# Design review: a minibinder against an alpha-D-phosphohexomutase C-terminal domain

The target was a bacterial protein containing an alpha-D-phosphohexomutase C-terminal domain, and the sequence used may be a single domain of it. The site was a face of beta strands, bearing aromatic and charged side chains and bordered by loops.

Target sequence: MTAKLGNPIYQRIDAPATPEQKDRLKKLSPDDVTATTLAGDAITAKLTKAPGNQAAIGGLKVTTAEGWFAARPSGTENVYKIYAESFKDEAHLQAIFTEAEAIVTSALG

Starting minibinder, 74 residues: GDDNLSKEEITHRGFDLIYDALFEARKEKGKISRRKALIFSRAMDAVSELVAEAKSLSEAKAYVKAFKKYLLSI

In silico complex, binder last:
């Protein structure tokens, strides 16, 4: 029985990206992300580099207290992948995906 | 082979493996509590640090395999 304790949902979608956009996505910095909220929640972290060695992780992760997304280029297709999790519900997850795509589009310029 | 990749490529592919392993574990476990989902998230942070330090794709794969096994165990 799961309905009353929250229902974390984790999904992946693809979004279109040219090779040039994929290259820029690999090279983003947290400063390229100007949004302060994600799906109604305050952004708590923006990550583009591995914490232990500062290597570029080839993407962007944005977190809130209620969910997160990670956007990473596809190695072989003209898309990037958005992984997202909501700790609330499916409607909140869809808002995360919609806003993640907008955030990435804005950051790519 | 795979172990001749640059550090940047090892990290990039290793992170892809982390996200895919999380997806596979979540599919296998089905619905989980919010508290368990937060534990999964913190485990993901921990394995990300290990993968970032991996010296080969084989080592990164081993870390991710252990991560997935842990998620399935709880």
């Amino acid at each position: 029985m799961t309905a009353k304790l929250g229902n974390p949902i984790y999904q992946r979608i693809d979004a279109p990206a040219t090779p040039e956009q994929k290259d820029r996505l690999k090279k983003l910095s947290p400063d390229d992300v100007t949004a302060t909220t994600l799906a109604g929640d305050a952004i708590t972290a923006k990550l583009t580099k591995a914490p232990g060695n500062q290597a570029a992780i080839g993407g962007l992760k944005v977190t809130t207290a209620e969910g997160w997304f990670a956007a990473r280029p596809s190695g072989t297709e003209n898309v990037y992948k958005i992984y997202a999790e909501s700790f609330k519900d499916e409607a909140h997850l869809q808002a995360i995906f919609t806003e993640a795509e907008a955030i990435v589009t804005s950051a790519l310029g | 082979g795979d172990d001749n990749l640059s550090k940047e490529e090892i990290t990039h592919r290793g992170f892809d493996l982390i996200y895919d392993a999380l997806f596979e574990a979540r599919k296998e476990k089905g619905k989980i509590s919010r508290r368990k989902a937060l534990i999964f998230s913190r485990a993901m942070d921990a394995v990300s640090e290990l993968v970032a330090e991996a010296k080969s794709l084989s080592e990164a794969k081993a870390y991710v395999k252990a991560f997935k096994k842990y998620l399935l165990s709880i």

Every complex here was a computed model, so the contacts and outcomes are predictions rather than measurements.

Binder helix 1 crossed target Ile57, Arg72, Tyr83 and Tyr10, while helix 2 ran from target Glu66 and Phe87 past Trp68 and Lys61 to Asn53. Each mutant was made from, and compared with, the baseline, meaning the best design up to that point. All mutations were in the binder.

## Helix 2 and the loop before it

Ala37 to Ile gave a predicted loss. Both side chains lay against target Pro8 and Phe87, but in the mutant, binder Leu38 lost contact with target Phe87, and binder Met44 with target Trp68. The bulkier residue may have propped helix 2 away from the surface.

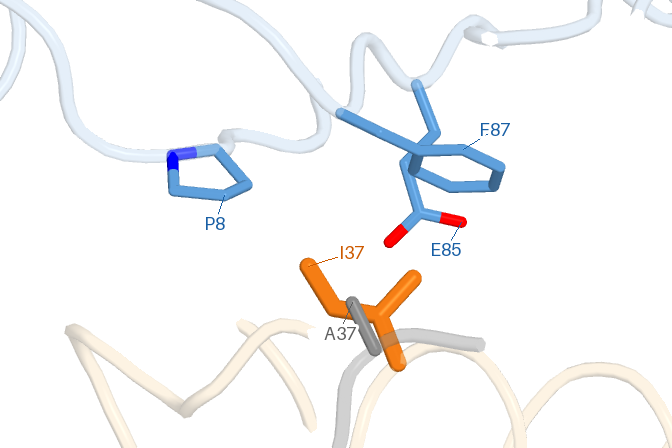
Ala37 to Ile, with the old side chain in gray, the new one in orange, and target Pro8, Glu85 and Phe87 in blue. Each close-up shows one of several predicted models, with close polar atoms joined by dashes; some don't hold up in repeat predictions, and the text doesn't count them.

Lys31 to Tyr together with Ser33 to Thr left predicted binding about the same. In this binder loop, lysine had rested against target Asn7 and serine had grazed target Pro8. Neither replacement kept a consistent contact, which suggests that those interactions contributed little.

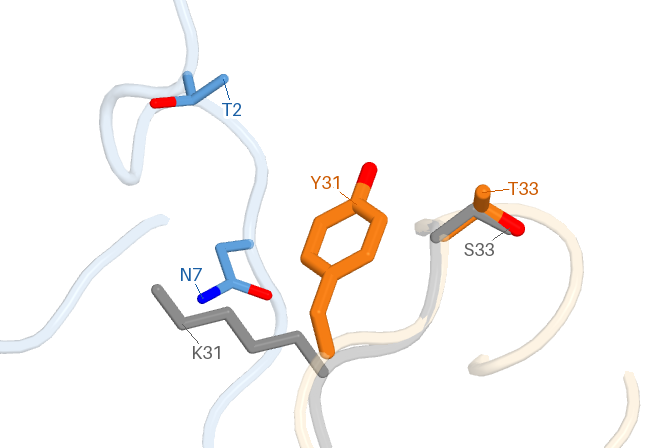
Lys31 to Tyr and Ser33 to Thr, shown with target Thr2 and Asn7.

Glu49 to Asp was about level by the score. Either acid on helix 2 only brushed target Pro51, so shortening the side chain had little to disturb. The starting design remained the baseline.

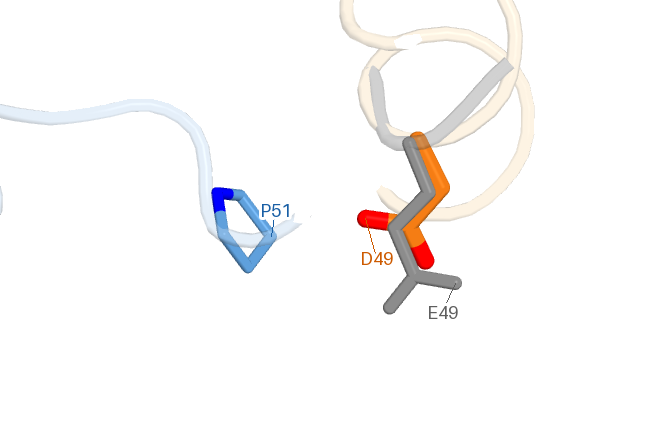
Glu49 to Asp, shown with target Pro51.

## The two helices across the strands

His12 to Gln combined with Ser41 to Tyr made a better predicted binder. On helix 1, Gln12 kept the backbone hydrogen bond to target Arg72, gave up histidine's other bond to that residue and its contact with target Pro73, and settled against target Ile57 and Gly58. On helix 2, where serine had made no lasting contact, Tyr41 hydrogen-bonded to target Lys61 and lay against Lys61, Trp68 and Phe87. Filling that aromatic patch was a plausible benefit, although neither mutation was tested alone. Both entered the baseline.

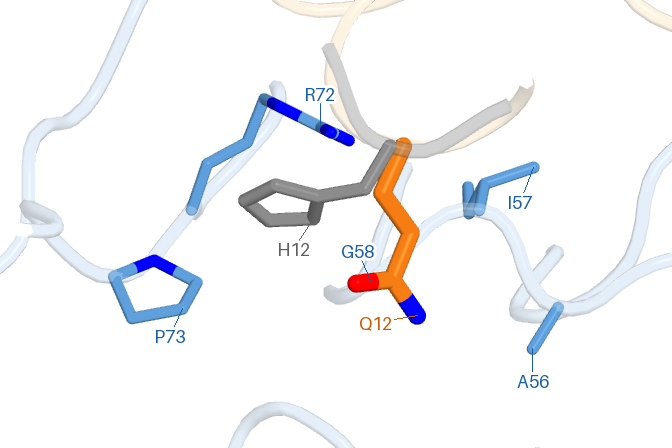
His12 to Gln, shown with target Ile57, Gly58, Arg72 and Pro73.

The mutant carrying Asp20 to Glu and Leu22 to Ile was inferior to this new baseline by the score. On helix 1, Glu20 preserved aspartate's salt bridge to target Arg12 and hydrogen bond to target Tyr83. Ile22 still met target Tyr10 but no longer reached Trp68, and binder Tyr41 lost its bond to target Lys61. The contacts pointed toward position 22, though the two effects were not separated.

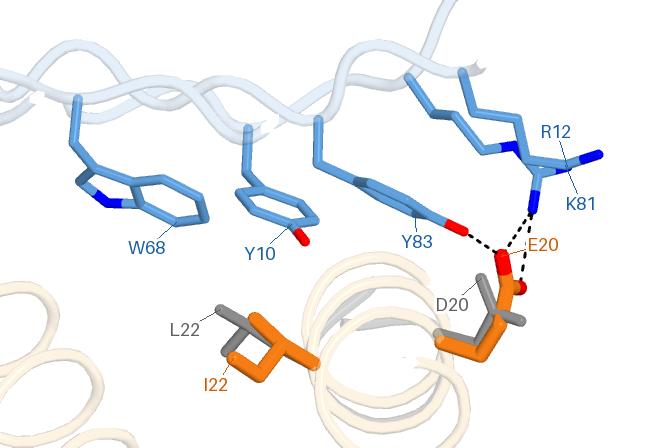
Asp20 to Glu and Leu22 to Ile, shown with target Tyr10, Arg12, Trp68 and Tyr83.

## The target loops bordering the site

Arg34 to Asn brought a large predicted loss. The shorter, neutral residue on helix 2 kept the hydrogen bond to the backbone of target Phe87 and met target Gly6 and Pro8, but could not replace arginine's salt bridge to target Glu66. Binder Asp20 also lost its salt bridge to target Arg12, and binder Tyr41 its bond to target Lys61, suggesting that arginine helped seat the whole binder.

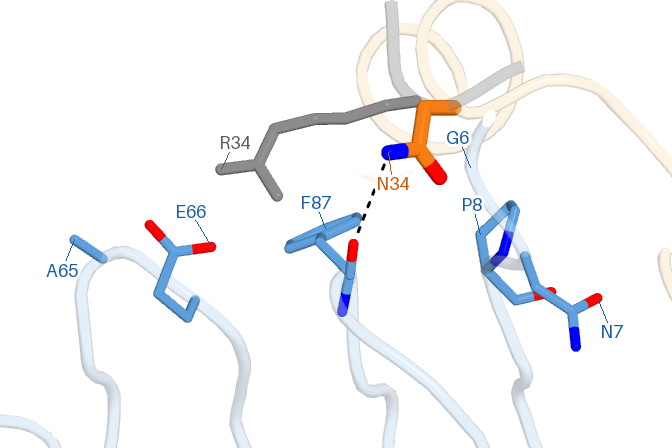
Arg34 to Asn, shown with target Gly6, Pro8, Glu66 and Phe87.

Lys31 to Asp produced a poorer predicted binder. In this baseline the loop lysine only skimmed target Asn7, and aspartate found no stable partner. So small a change in contact did not explain the result.

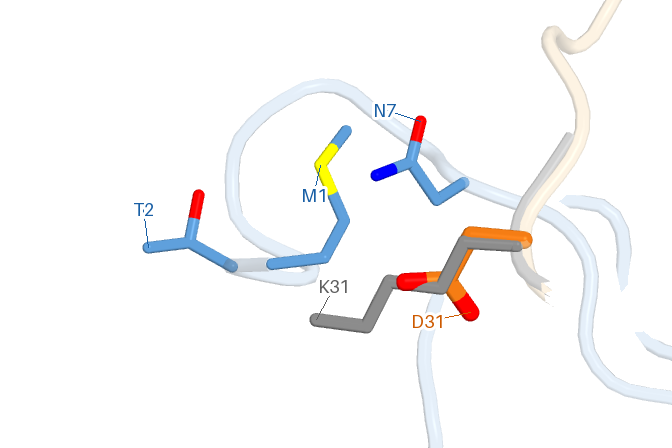
Lys31 to Asp, shown with target Met1, Thr2 and Asn7.

Phe15 to Ile was far inferior by the score. Isoleucine retained the contact with target Ile57 and added one with Arg72, while binder Glu49 picked up target Gly52. Along helix 1, however, Thr11 parted from target Ala55, Gln12 parted from target Gly58, and Tyr19 lost its backbone hydrogen bond to target Tyr10. Replacing a flat ring with a branched side chain probably altered how the helix sat.

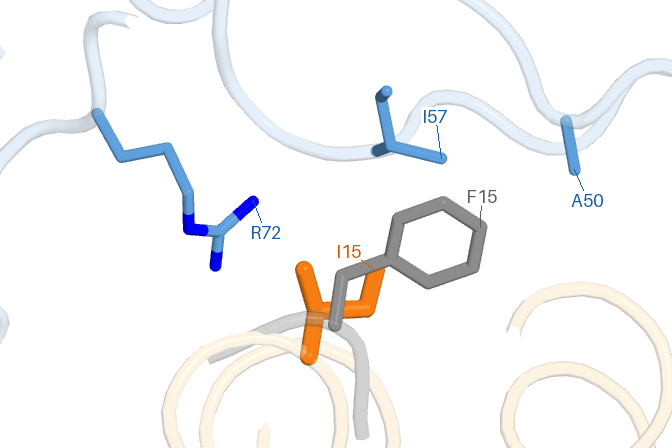
Phe15 to Ile, shown with target Ala50, Ile57 and Arg72.

With Ala37 to His, the design became a much poorer predicted binder. Histidine stayed against target Phe87 and gained a hydrogen bond to Glu85, but left Pro8. Binder Tyr41 gained a bond to target Trp68, yet binder Arg26 and Arg34 lost theirs to the target backbone at Pro8 and Phe87. As with isoleucine, extra bulk here seemed to cost the neighboring residues their contacts.

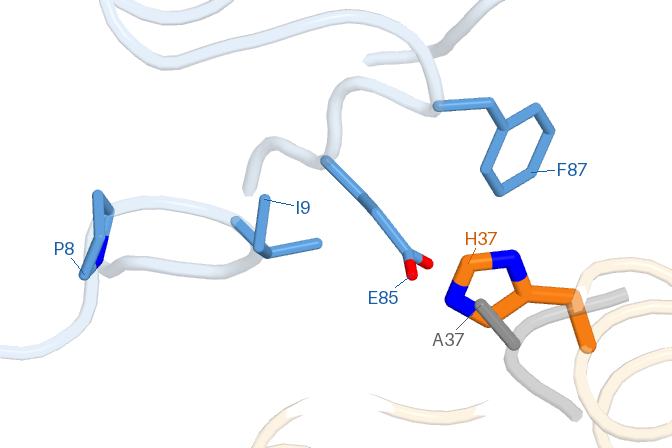
Ala37 to His, shown with target Pro8, Glu85 and Phe87.

Lys31 to Ile resulted in a predicted loss. Isoleucine made the same glancing contact with target Asn7 as lysine, leaving no visible cause. Removal of the positive charge was not a sufficient explanation either, since the earlier mutant containing Tyr31 had held level.

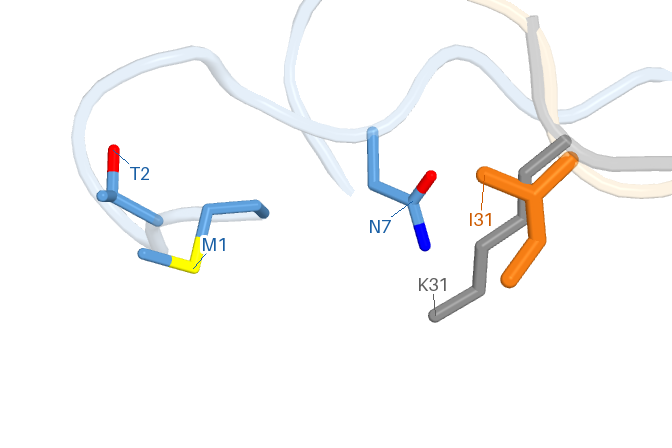
Lys31 to Ile, shown with target Met1, Thr2 and Asn7.

Pairing Glu8 to Asp with Arg34 to Ile gave a poorer predicted binder. On helix 1, the shorter Asp8 scarcely reached target Ala56, which glutamate had leaned against. Ile34 met target Gly6 and Pro8, but its hydrocarbon side chain formed neither the salt bridge to Glu66 nor the bond to the Phe87 backbone. Binder Thr11, Gln12 and Tyr41 also lost some packing. Removing arginine was the likelier cause, given the result with Asn34, but Asp8 may have contributed.

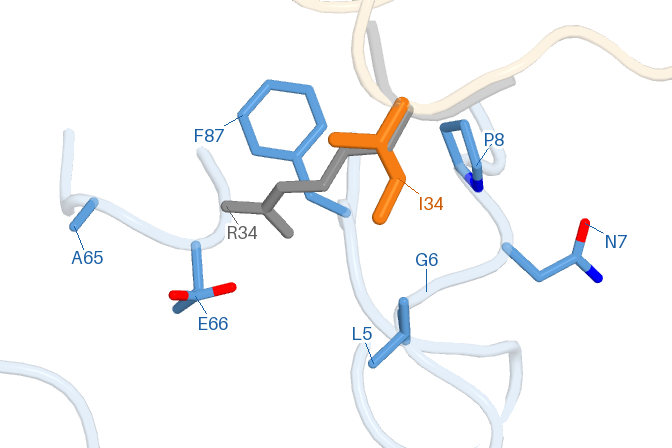
Arg34 to Ile, shown with target Gly6, Pro8, Glu66 and Phe87.

## Around target Tyr10

Leu22 to Asn with Ala52 to Gly was inferior by the score. Leucine had spanned the rings of target Tyr10 and Trp68, whereas asparagine hydrogen-bonded to Tyr10 and left Trp68. Gly52 kept the backbone bond to target Asn53, but binder Tyr41 lost its bond to target Lys61. Reduced nonpolar contact at position 22, glycine's tendency to loosen a helix, or both could have been responsible.

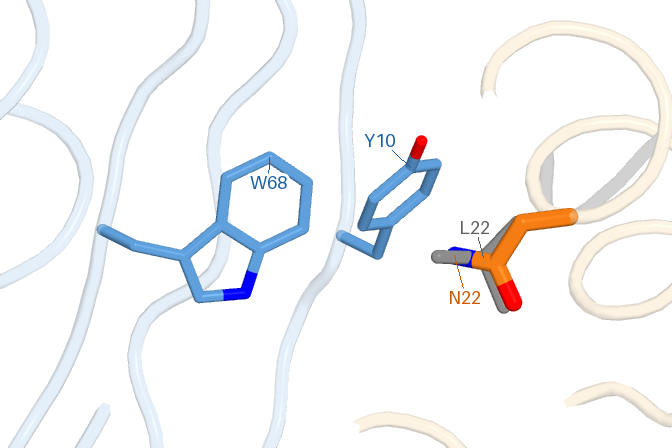
Leu22 to Asn, shown with target Tyr10 and Trp68.

Glu8 to Lys and Arg26 to Glu together caused a large predicted loss. Lys8 did not hold the contact with target Ala56. At the other end of helix 1, Arg26 had bonded to the backbone of target Pro8 and formed a salt bridge with Glu85. Glu26 kept only the contact with target Tyr10 and placed a negative charge close to Glu85. Turning attraction into repulsion was the most evident explanation, although that mutation was not isolated.

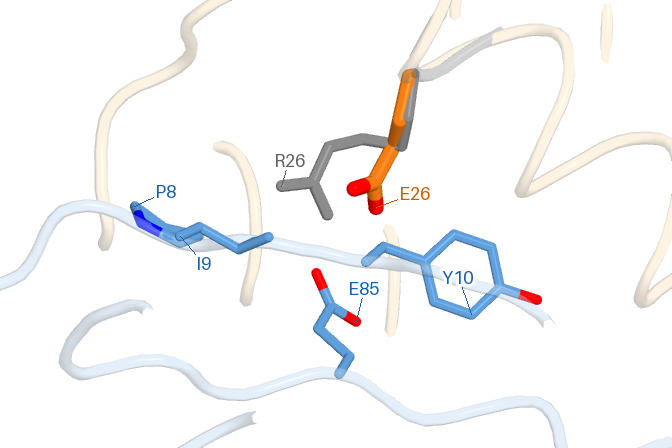
Arg26 to Glu, shown with target Pro8, Tyr10 and Glu85.

Tyr19 to Asn yielded a far poorer predicted binder. From the middle of helix 1, tyrosine had nestled among target Trp68, Ala70, Arg72 and Tyr83, and of these asparagine reached only Tyr83. The backbone hydrogen bond to target Tyr10 survived, so the ring's broad packing appeared to be what mattered.

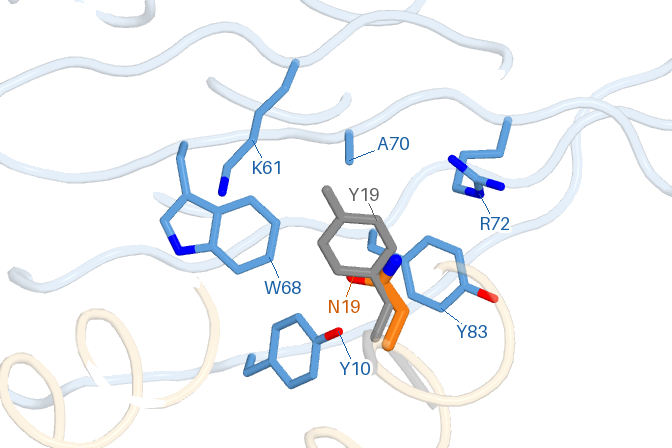
Tyr19 to Asn, shown with target Tyr10, Trp68, Ala70, Arg72 and Tyr83.

## The edges at target Ala56 and Phe87

Glu8 to Met made no appreciable difference by the score. Methionine lay against target Ala56 as glutamate had, suggesting that this contact did not need a charge. The baseline kept Glu8.

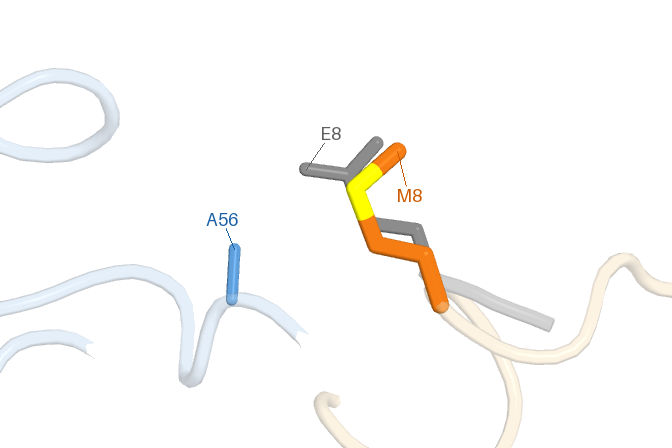
Glu8 to Met, shown with target Ala56.

Glu8 to Leu plus Ala37 to Tyr was far inferior by the score. The mutant could not be placed reliably on the target, so the fate of the old contacts with target Ala56, Pro8 and Phe87 was unknown. Crowding at position 37 would fit the isoleucine and histidine results, but a role for Leu8 could not be excluded.

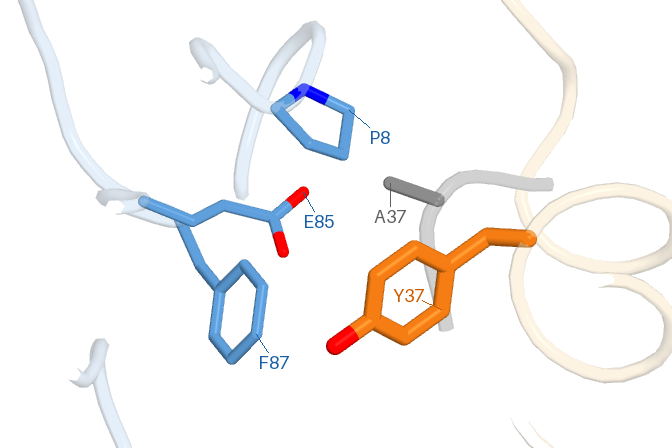
Ala37 to Tyr, shown with target Pro8, Glu85 and Phe87.

Arg34 to Lys alongside Tyr41 to Phe led to a predicted loss. Lysine preserved the salt bridge to target Glu66 and touched Pro8 and Phe87, but lacked arginine's bond to the Phe87 backbone. Phenylalanine remained against target Lys61 and Trp68, but had no hydroxyl to bond with Lys61 and no longer met Phe87. Each conservative mutation thus removed a hydrogen bond, and either could have mattered.

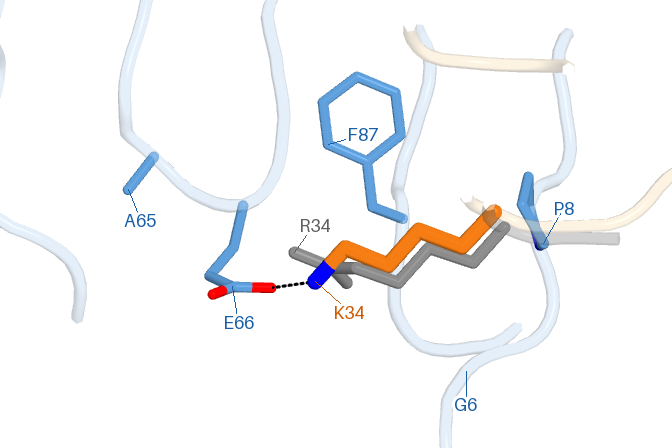
Arg34 to Lys, shown with target Pro8, Glu66 and Phe87.

## The middle of helix 1

Asp20 to Asn was superior by the score. Aspartate's salt bridge to target Arg12 became a neutral hydrogen bond, and the bond to target Tyr83 remained. The contacts alone did not explain the gain, though an amide generally costs less than a carboxylate to withdraw from water. Asn20 joined the baseline.

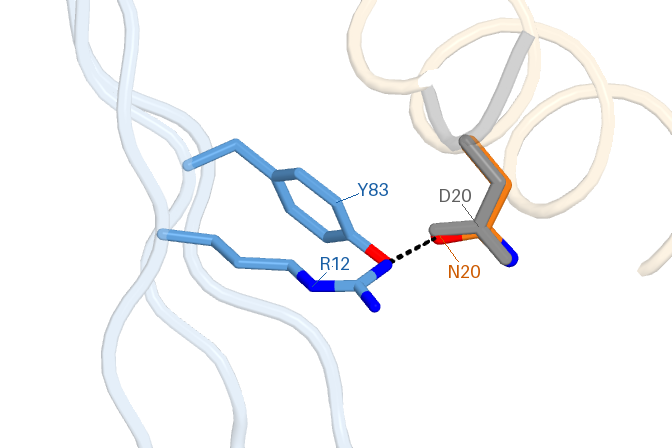
Asp20 to Asn, shown with target Arg12 and Tyr83.

Phe15 to Tyr delivered a predicted gain over that baseline. Tyrosine kept the contact with target Ile57 and extended to target Ala50. Unlike isoleucine, it preserved the aromatic ring, and its longer reach probably covered this loop more fully. The mutation was kept.

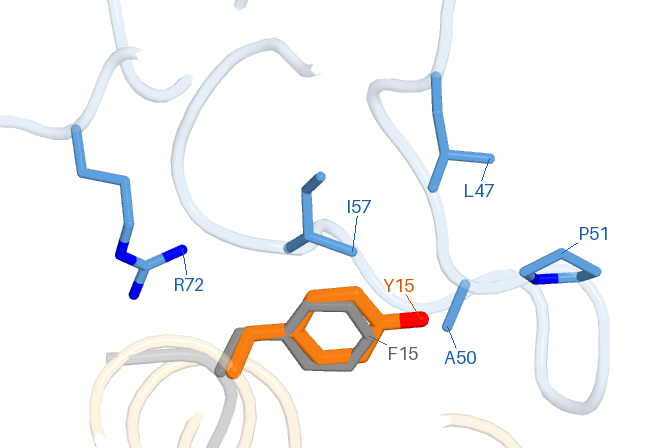
Phe15 to Tyr, shown with target Leu47, Ala50, Pro51, Ile57 and Arg72.

## The whole interface

The best design carried His12 to Gln, Phe15 to Tyr, Asp20 to Asn and Ser41 to Tyr. It was a far better predicted binder than the starting design, and its interface was modeled with confidence.

Final sequence: GDDNLSKEEITQRGYDLIYNALFEARKEKGKISRRKALIFYRAMDAVSELVAEAKSLSEAKAYVKAFKKYLLSI

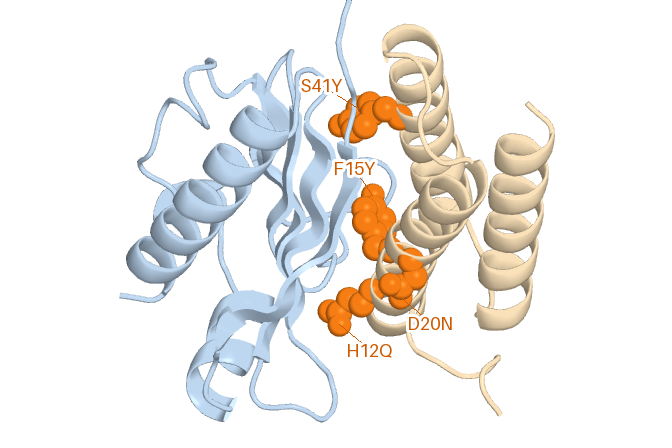
The final complex, with the target in pale blue, the binder in pale orange, and side chains that differ from the start as orange spheres.

On binder helix 1, the predictions favored aromatic rings: Tyr19 among target Trp68, Ala70, Arg72 and Tyr83, and Tyr15 against target Ala50 and Ile57. They preferred a neutral amide at position 20, facing target Arg12 and Tyr83. Paired mutations gave less direct support for Gln12 beside target Ile57, Leu22 across target Tyr10 and Trp68, and Arg26 opposite target Glu85.

On helix 2, they favored arginine at 34 to reach both target Glu66 and the Phe87 backbone, a small alanine at 37, and, again from paired mutations, tyrosine at 41 beside target Lys61. The salt bridges from binder Asp16 to target Arg72 and from binder Asp45 to target Lys61 were present in the final design but never tested. Binder position 8 tolerated methionine, and position 49 aspartate.

The predictions disfavored added bulk at binder position 37, loss of the ring at 15 or 19, replacement of Arg34, aspartate or isoleucine at 31, and probably an acid facing target Glu85. They tended to reward a new contact only when the packing and hydrogen bonds around it stayed largely intact.